Designing a nanobody against a bacterial carrier domain

The target was a carrier domain-containing protein from Eubacteriales. Its site was largely helical, with hydrophobic side chains lying beside several acidic ones.

Target sequence: MKEITKEEILEIVNSVQGVEVTINQCDDNLLELGLDSIKFIQIIVSLEETFECEIPDEKLLLTEMNSISKMLEVIQLAVSESNKSTFESSDI

The starting binder was a nanobody: QVQLQESGGGLVQAGGSLRLSCAVSGSVSRIRIKDWYRQAPGKQRELVASLVGELLTIYADSVKGRFTITRDNAKNTVYLQMNSLKPEDTAVYYCHAGPLKNFPKPGPDGYWGQGTQVTVSS

Folding the sequences together gives this model.
């Protein structure tokens, strides 16, 4: 599995109309750069498809993922979780 | 199999309030989004409100500040509190639940209720 980069996250974010972010803005608040809730979910869908992961529902919050850097952290964790065996946590 | 049952619709005067309920039964583990849609006569079905994951709520501009989507996980029920109702809110309201991947459009893997009529008279 390859390492996920800020550039990959940035490309996905900038694919959404009305959002324009440069690499120097990776810690900036995306809400101030054009992100709204609908665009946020569109980005989440693209991230999950691109990296073949599922972001935990409790992380689907603008306070948790409102910058490129925060998105990267969440995606790296989600990819790590999706590579784990699922036998042990499926009880029901 | 997931089944959705709406209730709480009816006739109300403009300025009034209604609370719609959507009881969700069956296996809910793959449900990541719960929505309310509405369809007025002669119009296409439109998104009204979404509850995404656990806490993220999204509203159509036409209902922001007047409608609130909430949930009661113990009852597997989603609510739409509709305040300050206007005649243009008249529609059949549908509950929808499904995966996230088709948002903001409903996808083929989602589930729909039968709908509940809301009529707002002037």
């Amino acid at each position: 599995m390859k390492e996920i980069t800020k550039e990959e996250i940035l490309e996905i974010v900038n694919s959404v109309q009305g959002v324009e972010v440069t690499i120097n803005q990776c810690d900036d608040n995306l809400l101030e750069l054009g992100l709204d809730s609908i665009k946020f979910i569109q980005i989440i869908v693209s991230l999950e498809e691109t990296f073949e992961c599922e972001i935990p529902d409790e992380k689907l919050l603008l306070t948790e993922m409102n910058s490129i850097s925060k998105m990267l952290e969440v995606i790296q964790l989600a990819v790590s979780e999706s590579n784990k065996s699922t036998f042990e946590s499926s009880d029901i | 199999q997931v089944q959705l049952q709406e209730s709480g619709g009816g006739l109300v005067q403009a300025g009034g309030s209604l609370r719609l309920s959507c009881a969700v039964s069956g296996s809910v583990s793959r449900i990541r989004i719960k929505d309310w849609y509405r369809q007025a006569p002669g119009k296409q079905r439109e998104l009204v409100a979404s509850l995404v994951g656990e806490l993220l709520t999204i509203y159509a501009d036409s209902v922001k500040g007047r409608f609130t989507i909430t949930r009661d996980n113990a009852k597997n029920t989603v609510y739409l509190q509709m305040n300050s109702l206007k005649p243009e809110d008249t529609a059949v309201y549908y509950c929808h639940a499904g995966p996230l991947k088709n948002f903001p459009k409903p996808g083929p893997d989602g589930y729909w209720g039968q709908g509940t009529q809301v009529t707002v008279s002037s």

All structures and binding effects described here were computed, and none was measured. Residues are numbered sequentially along each chain, not by an antibody scheme. Each variant was compared with its parent, the best design up to that point. Substitutions always refer to the binder.

The first variant, I58→V, shortened a CDR2 residue resting on target S37 and I38. It was likely a wash, and the parent stayed. Valine kept both contacts and added target I41, so the extra methyl group seemed dispensable.

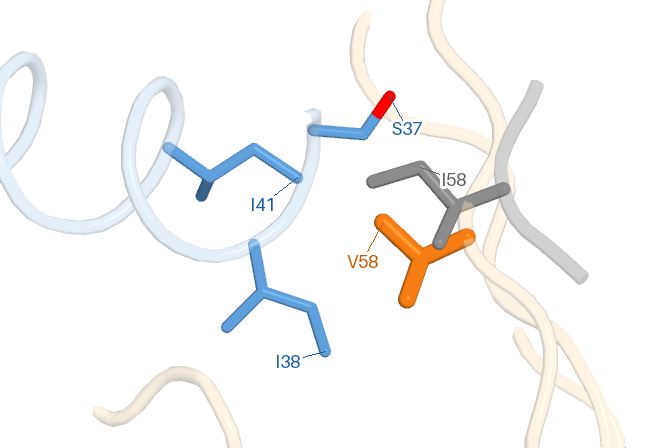
I58→V beside target S37, I38 and I41, with the old side chain gray, the new one orange and target residues blue. Throughout, dashed lines are the polar contacts of just the one model drawn; the text follows the consensus of the predictions, so the two can differ.

Next came R30→V, R32→T and L100→K. R30 had no stable contact, and L100 lay against target I41. R32, in CDR1, formed salt bridges with target E48 and D57, touched target E54 and hydrogen-bonded to the target's I55 backbone. The target was predicted to be bound less well. K100 paired with target E48, but T32 only grazed the surface, so the new salt bridge may not have repaid the loss of arginine's network.

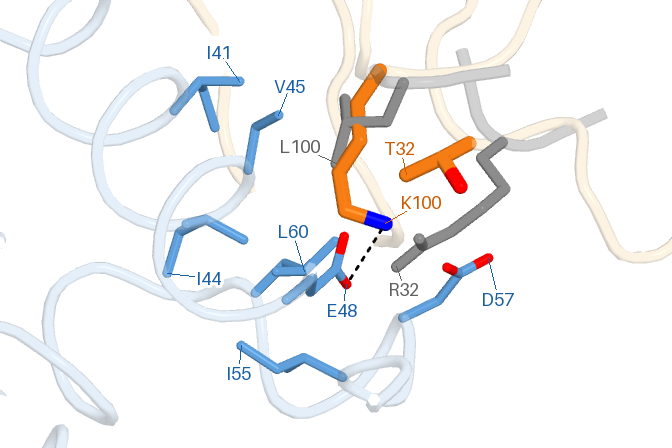
L100→K and R32→T, with target residues including I41, E48 and D57.

G53→P replaced a CDR2 glycine that brushed target D57 and L60. The complex was modelled as binding less tightly, with no reliable pose. Proline restricts the backbone, and this loop may need a conformation that glycine adopts more easily.

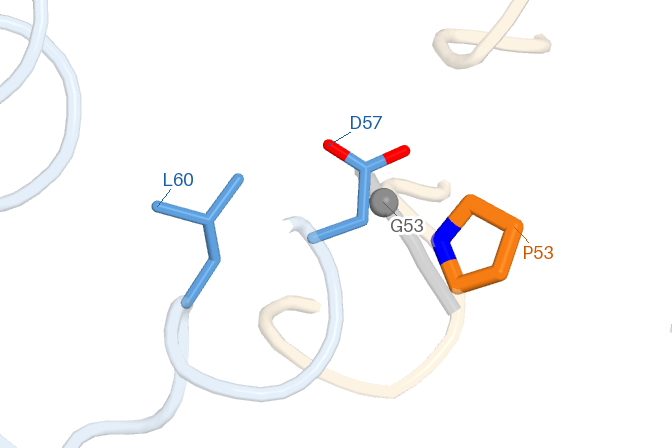
G53→P laid onto the parent's pose, near target D57 and L60.

R32→N changed only the arginine that bridged target E48 and D57. The binding outlook was likely negative. Asparagine managed just a hydrogen bond to target D57, suggesting that this acidic patch rewards length and positive charge.

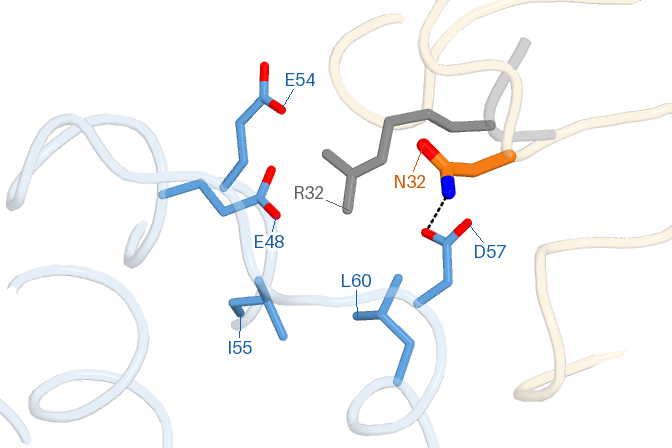
R32→N, with target E48, E54, I55 and D57.

G53→R, L56→I and F103→W were combined. Besides the glycine, these replaced a leucine on target F40 and I41 and a CDR3 phenylalanine on target I38 and I41. Predicted binding was reduced. No trustworthy pose emerged, so contacts could not identify the cause.

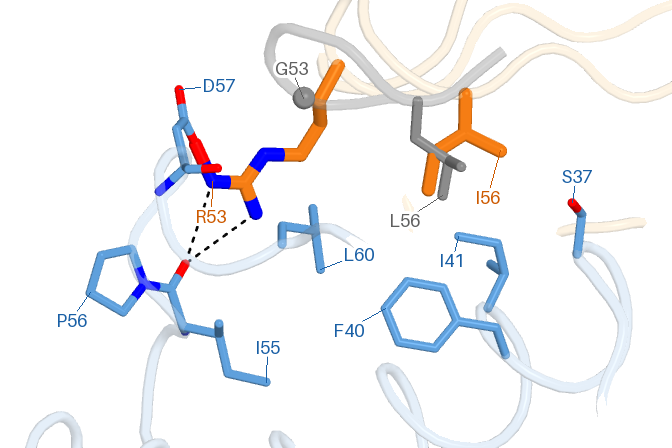
L56→I and G53→R, with target residues including F40, I41 and D57.

I58→P and L100→N altered the residue on target S37 and I38 and the leucine on target I41. The pair was likely a setback. P58 kept its position's contacts, whereas N100 scarcely reached target V45. Lost hydrophobic packing at 100 was a plausible cause, though proline could also have strained the backbone.

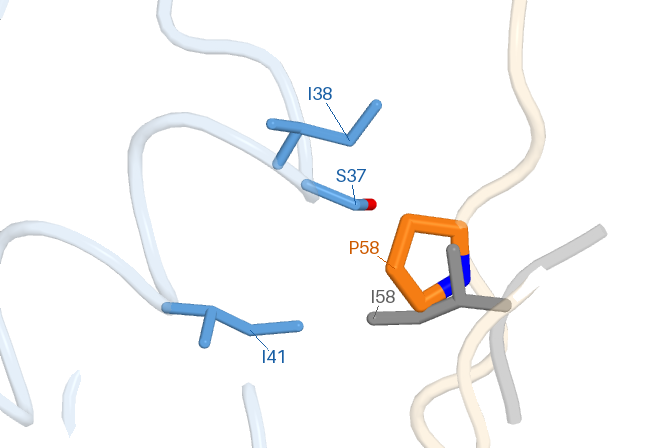
I58→P, with target S37, I38 and I41.

Another variant joined E54→S, I58→V and P104→L. Binder E54 lay against target D57 and E58, close to the latter's like charge; I58 touched target S37 and I38, and P104 grazed target Q42. The target was expected to be bound better, and this became the parent. V58 kept its contacts, while S54 and L104 touched the target only lightly. Relief of charge repulsion was an appealing explanation, since I58→V alone had been neutral, but the changes at 54 and 104 were not separated.

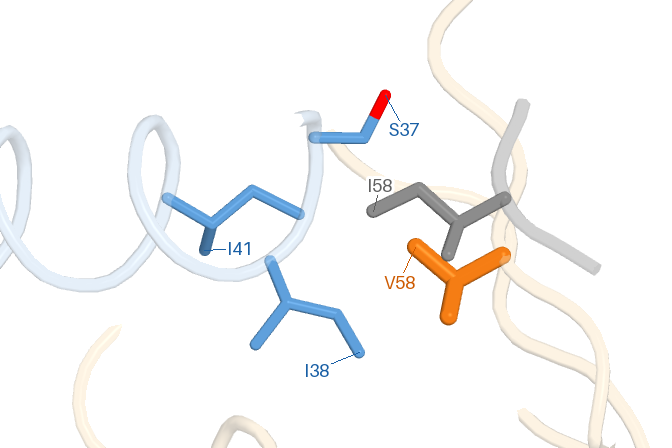
I58→V, with target S37, I38 and I41.

G53→Q, S54→N and L55→F changed two residues lightly touching the area around target D57 and a leucine resting on target L61. The complex was predicted to bind less tightly than the parent. Yet F55 spread across target F40, I41, I44, L61, L62 and M65, and N54 reached target L61. More contact did not bring a better prediction, perhaps because the bulkier loop fitted differently or needed its glycine.

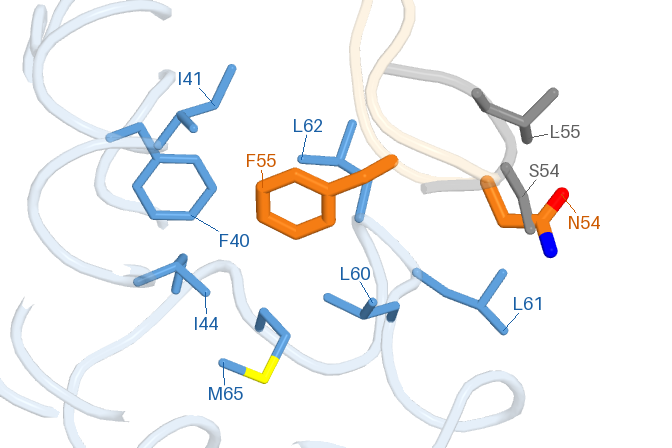
L55→F and S54→N, with the parent laid onto the new pose, near target residues including F40, L61 and M65.

G53→I, L56→M and F103→L replaced the glycine near target D57 and two residues flanking target I41. The predicted binding outlook was strongly negative. Without a dependable pose, the loss could not be traced to any one substitution.

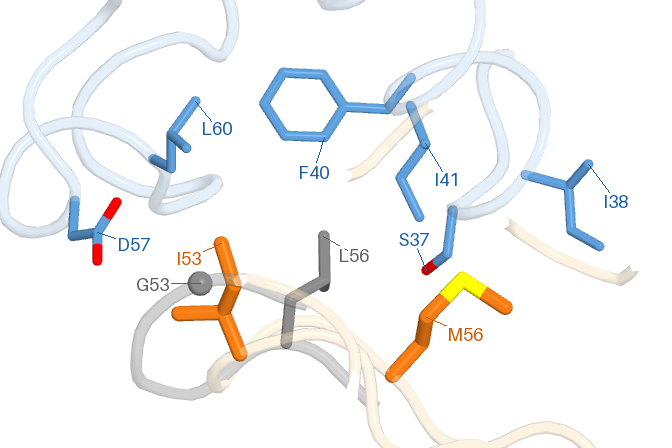
L56→M and G53→I, with target residues including F40, I41 and L60.

R32→Y and L104→I changed the salt-bridging arginine and a leucine that skimmed target I38. Modelled binding fell sharply, and the binder could not be placed with confidence. Tyrosine cannot form salt bridges, so losing arginine was the likelier cause, consistent with R32→N.

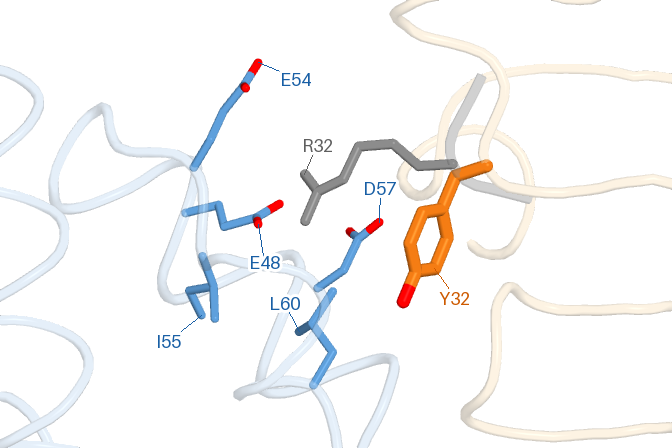
R32→Y, with target E48, E54, I55 and D57.

L55→A trimmed the side chain resting on target L61. It was likely an improvement and was carried forward. Alanine hardly touched that residue, so the contacts did not explain the gain. A small side chain may have let the loop settle more comfortably.

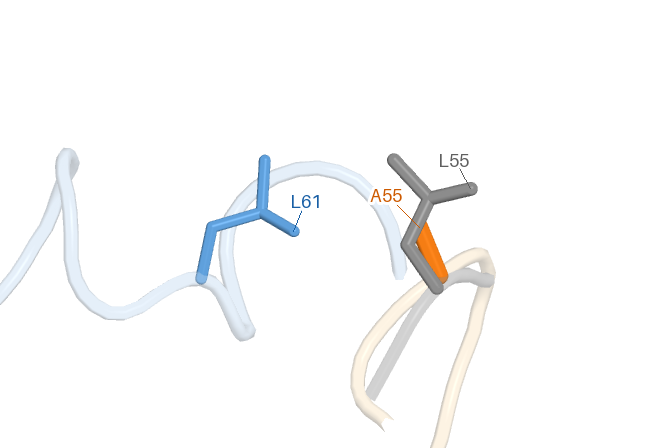
L55→A beside target L61.

G53→H, K101→S and F103→L were tried together. G53 brushed target D57 and L60, K101 grazed target V45 and E49, and F103 lay on target I38 and I41. The target was predicted to be bound far less well. No credible pose remained, and losing the glycine, the charge or the ring could each have contributed.

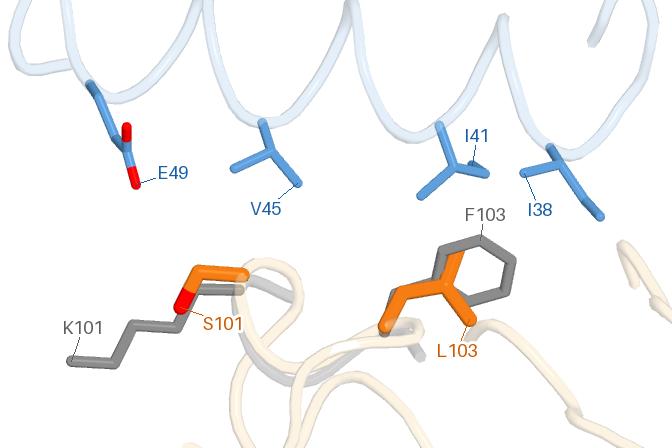
F103→L and K101→S, with target I38, I41, V45 and E49.

L100→V and F103→I changed the leucine, by then on target I44 and V45, and the phenylalanine on target I38 and I41. The complex was expected to bind much less tightly, and its pose was unresolved. Both replacements were hydrophobic but smaller and branched near the backbone, suggesting that reach and shape mattered in CDR3.

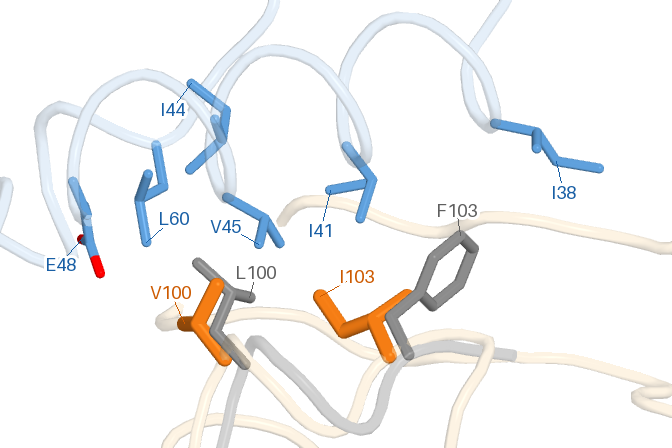
L100→V and F103→I, with target residues including I38, I41, I44 and V45.

V58→T put a hydroxyl on the side chain touching target I38. The binding outlook was likely neutral, and the parent was kept. Threonine hydrogen-bonded to target S37 and lay against target I38 and I41; the new bond may merely have offset the cost of removing water from the hydroxyl.

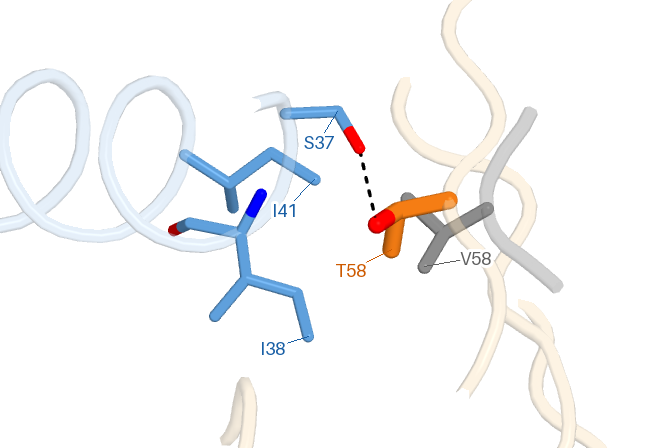
V58→T, with target S37, I38 and I41.

V28→T and L56→Q changed a residue with no lasting contact and the leucine on target F40 and I41. Predicted binding improved, and both were carried forward. T28 stayed off the interface, while Q56 lay against target F40 and L61 and hydrogen-bonded to the target's L62 backbone. Binder S54 also gained hydrogen bonds to the backbone of target D57 and E58. Glutamine probably helped by combining packing with a polar tip, although it was not tested alone.

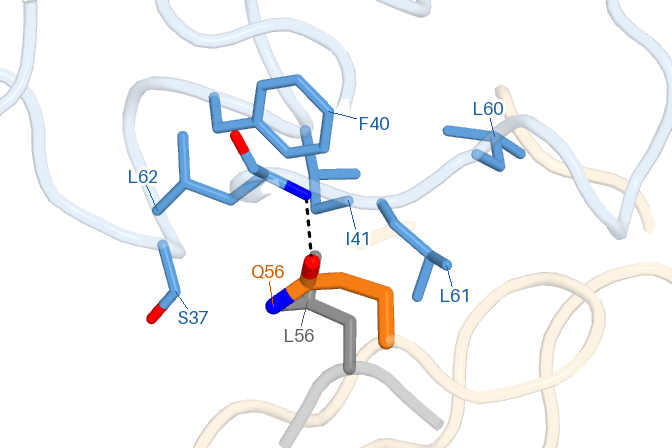
L56→Q, with target residues including F40, L61 and L62.

G53→Y, Q56→R and V58→T replaced the glycine near target D57, that glutamine, and the valine on target S37 and I38. The combination was likely a large setback and gave no convincing pose. Since V58→T had earlier been tolerated, suspicion fell on positions 53 and 56.

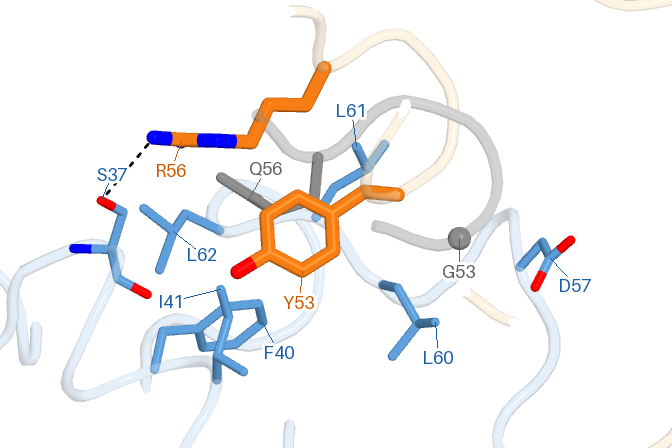
Q56→R and G53→Y, with target residues including F40, D57 and L62.

S29→E and T57→P changed a serine without steady contacts and a threonine that grazed target S37. The target was predicted to be bound less well than by the parent. Neither position gained contacts, and binder L100 lost its packing against target L60. The cause was unclear, though proline may have distorted CDR2, or the added negative charge may have suited the acidic target poorly.

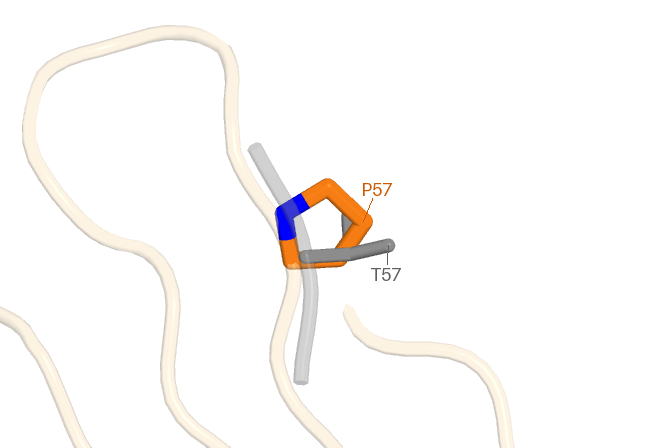
T57→P, with no target residue close enough to be drawn.

The best design overall carried V28→T, E54→S, L55→A, L56→Q, I58→V and P104→L. It was predicted to bind far better than the start, with a confidently modelled interface.

Its sequence was: QVQLQESGGGLVQAGGSLRLSCAVSGSTSRIRIKDWYRQAPGKQRELVASLVGSAQTVYADSVKGRFTITRDNAKNTVYLQMNSLKPEDTAVYYCHAGPLKNFLKPGPDGYWGQGTQVTVSS

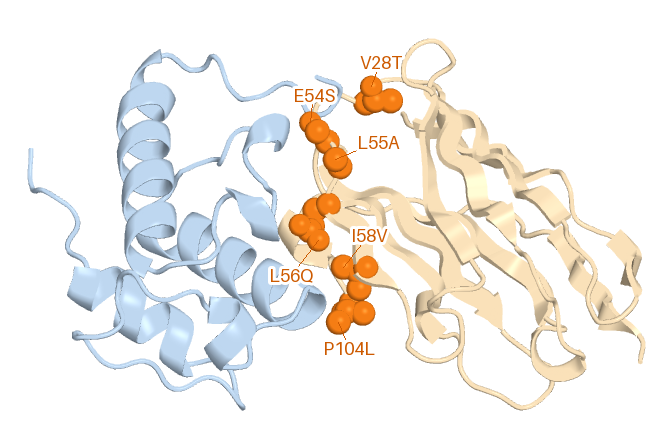
The final complex, with the target pale blue, the binder pale orange and side chains that differ from the start as orange spheres.

The predictions favored a long, positive side chain at binder position 32, where arginine paired with target E48, E54 and D57. They also favored hydrophobic cover for the target's helical face: binder V52 on I41, binder F103 on I38, I41 and Q42, and binder L100 on V45 and L60. Position 58 accepted isoleucine, valine or threonine beside target S37 and I38. Elsewhere in CDR2, the preferred combination was glycine at 53, small uncharged residues at 54 and 55, and glutamine at 56, with S54 and Q56 bonding to the target's backbone.

On these predictions, the changes to avoid were replacing R32 or G53, shrinking the CDR3 hydrophobic residues, putting negative charge near target D57 and E58, and introducing proline into CDR2. Only the R32 and G53 warnings were supported by single substitutions; the others were inferred mainly from combinations.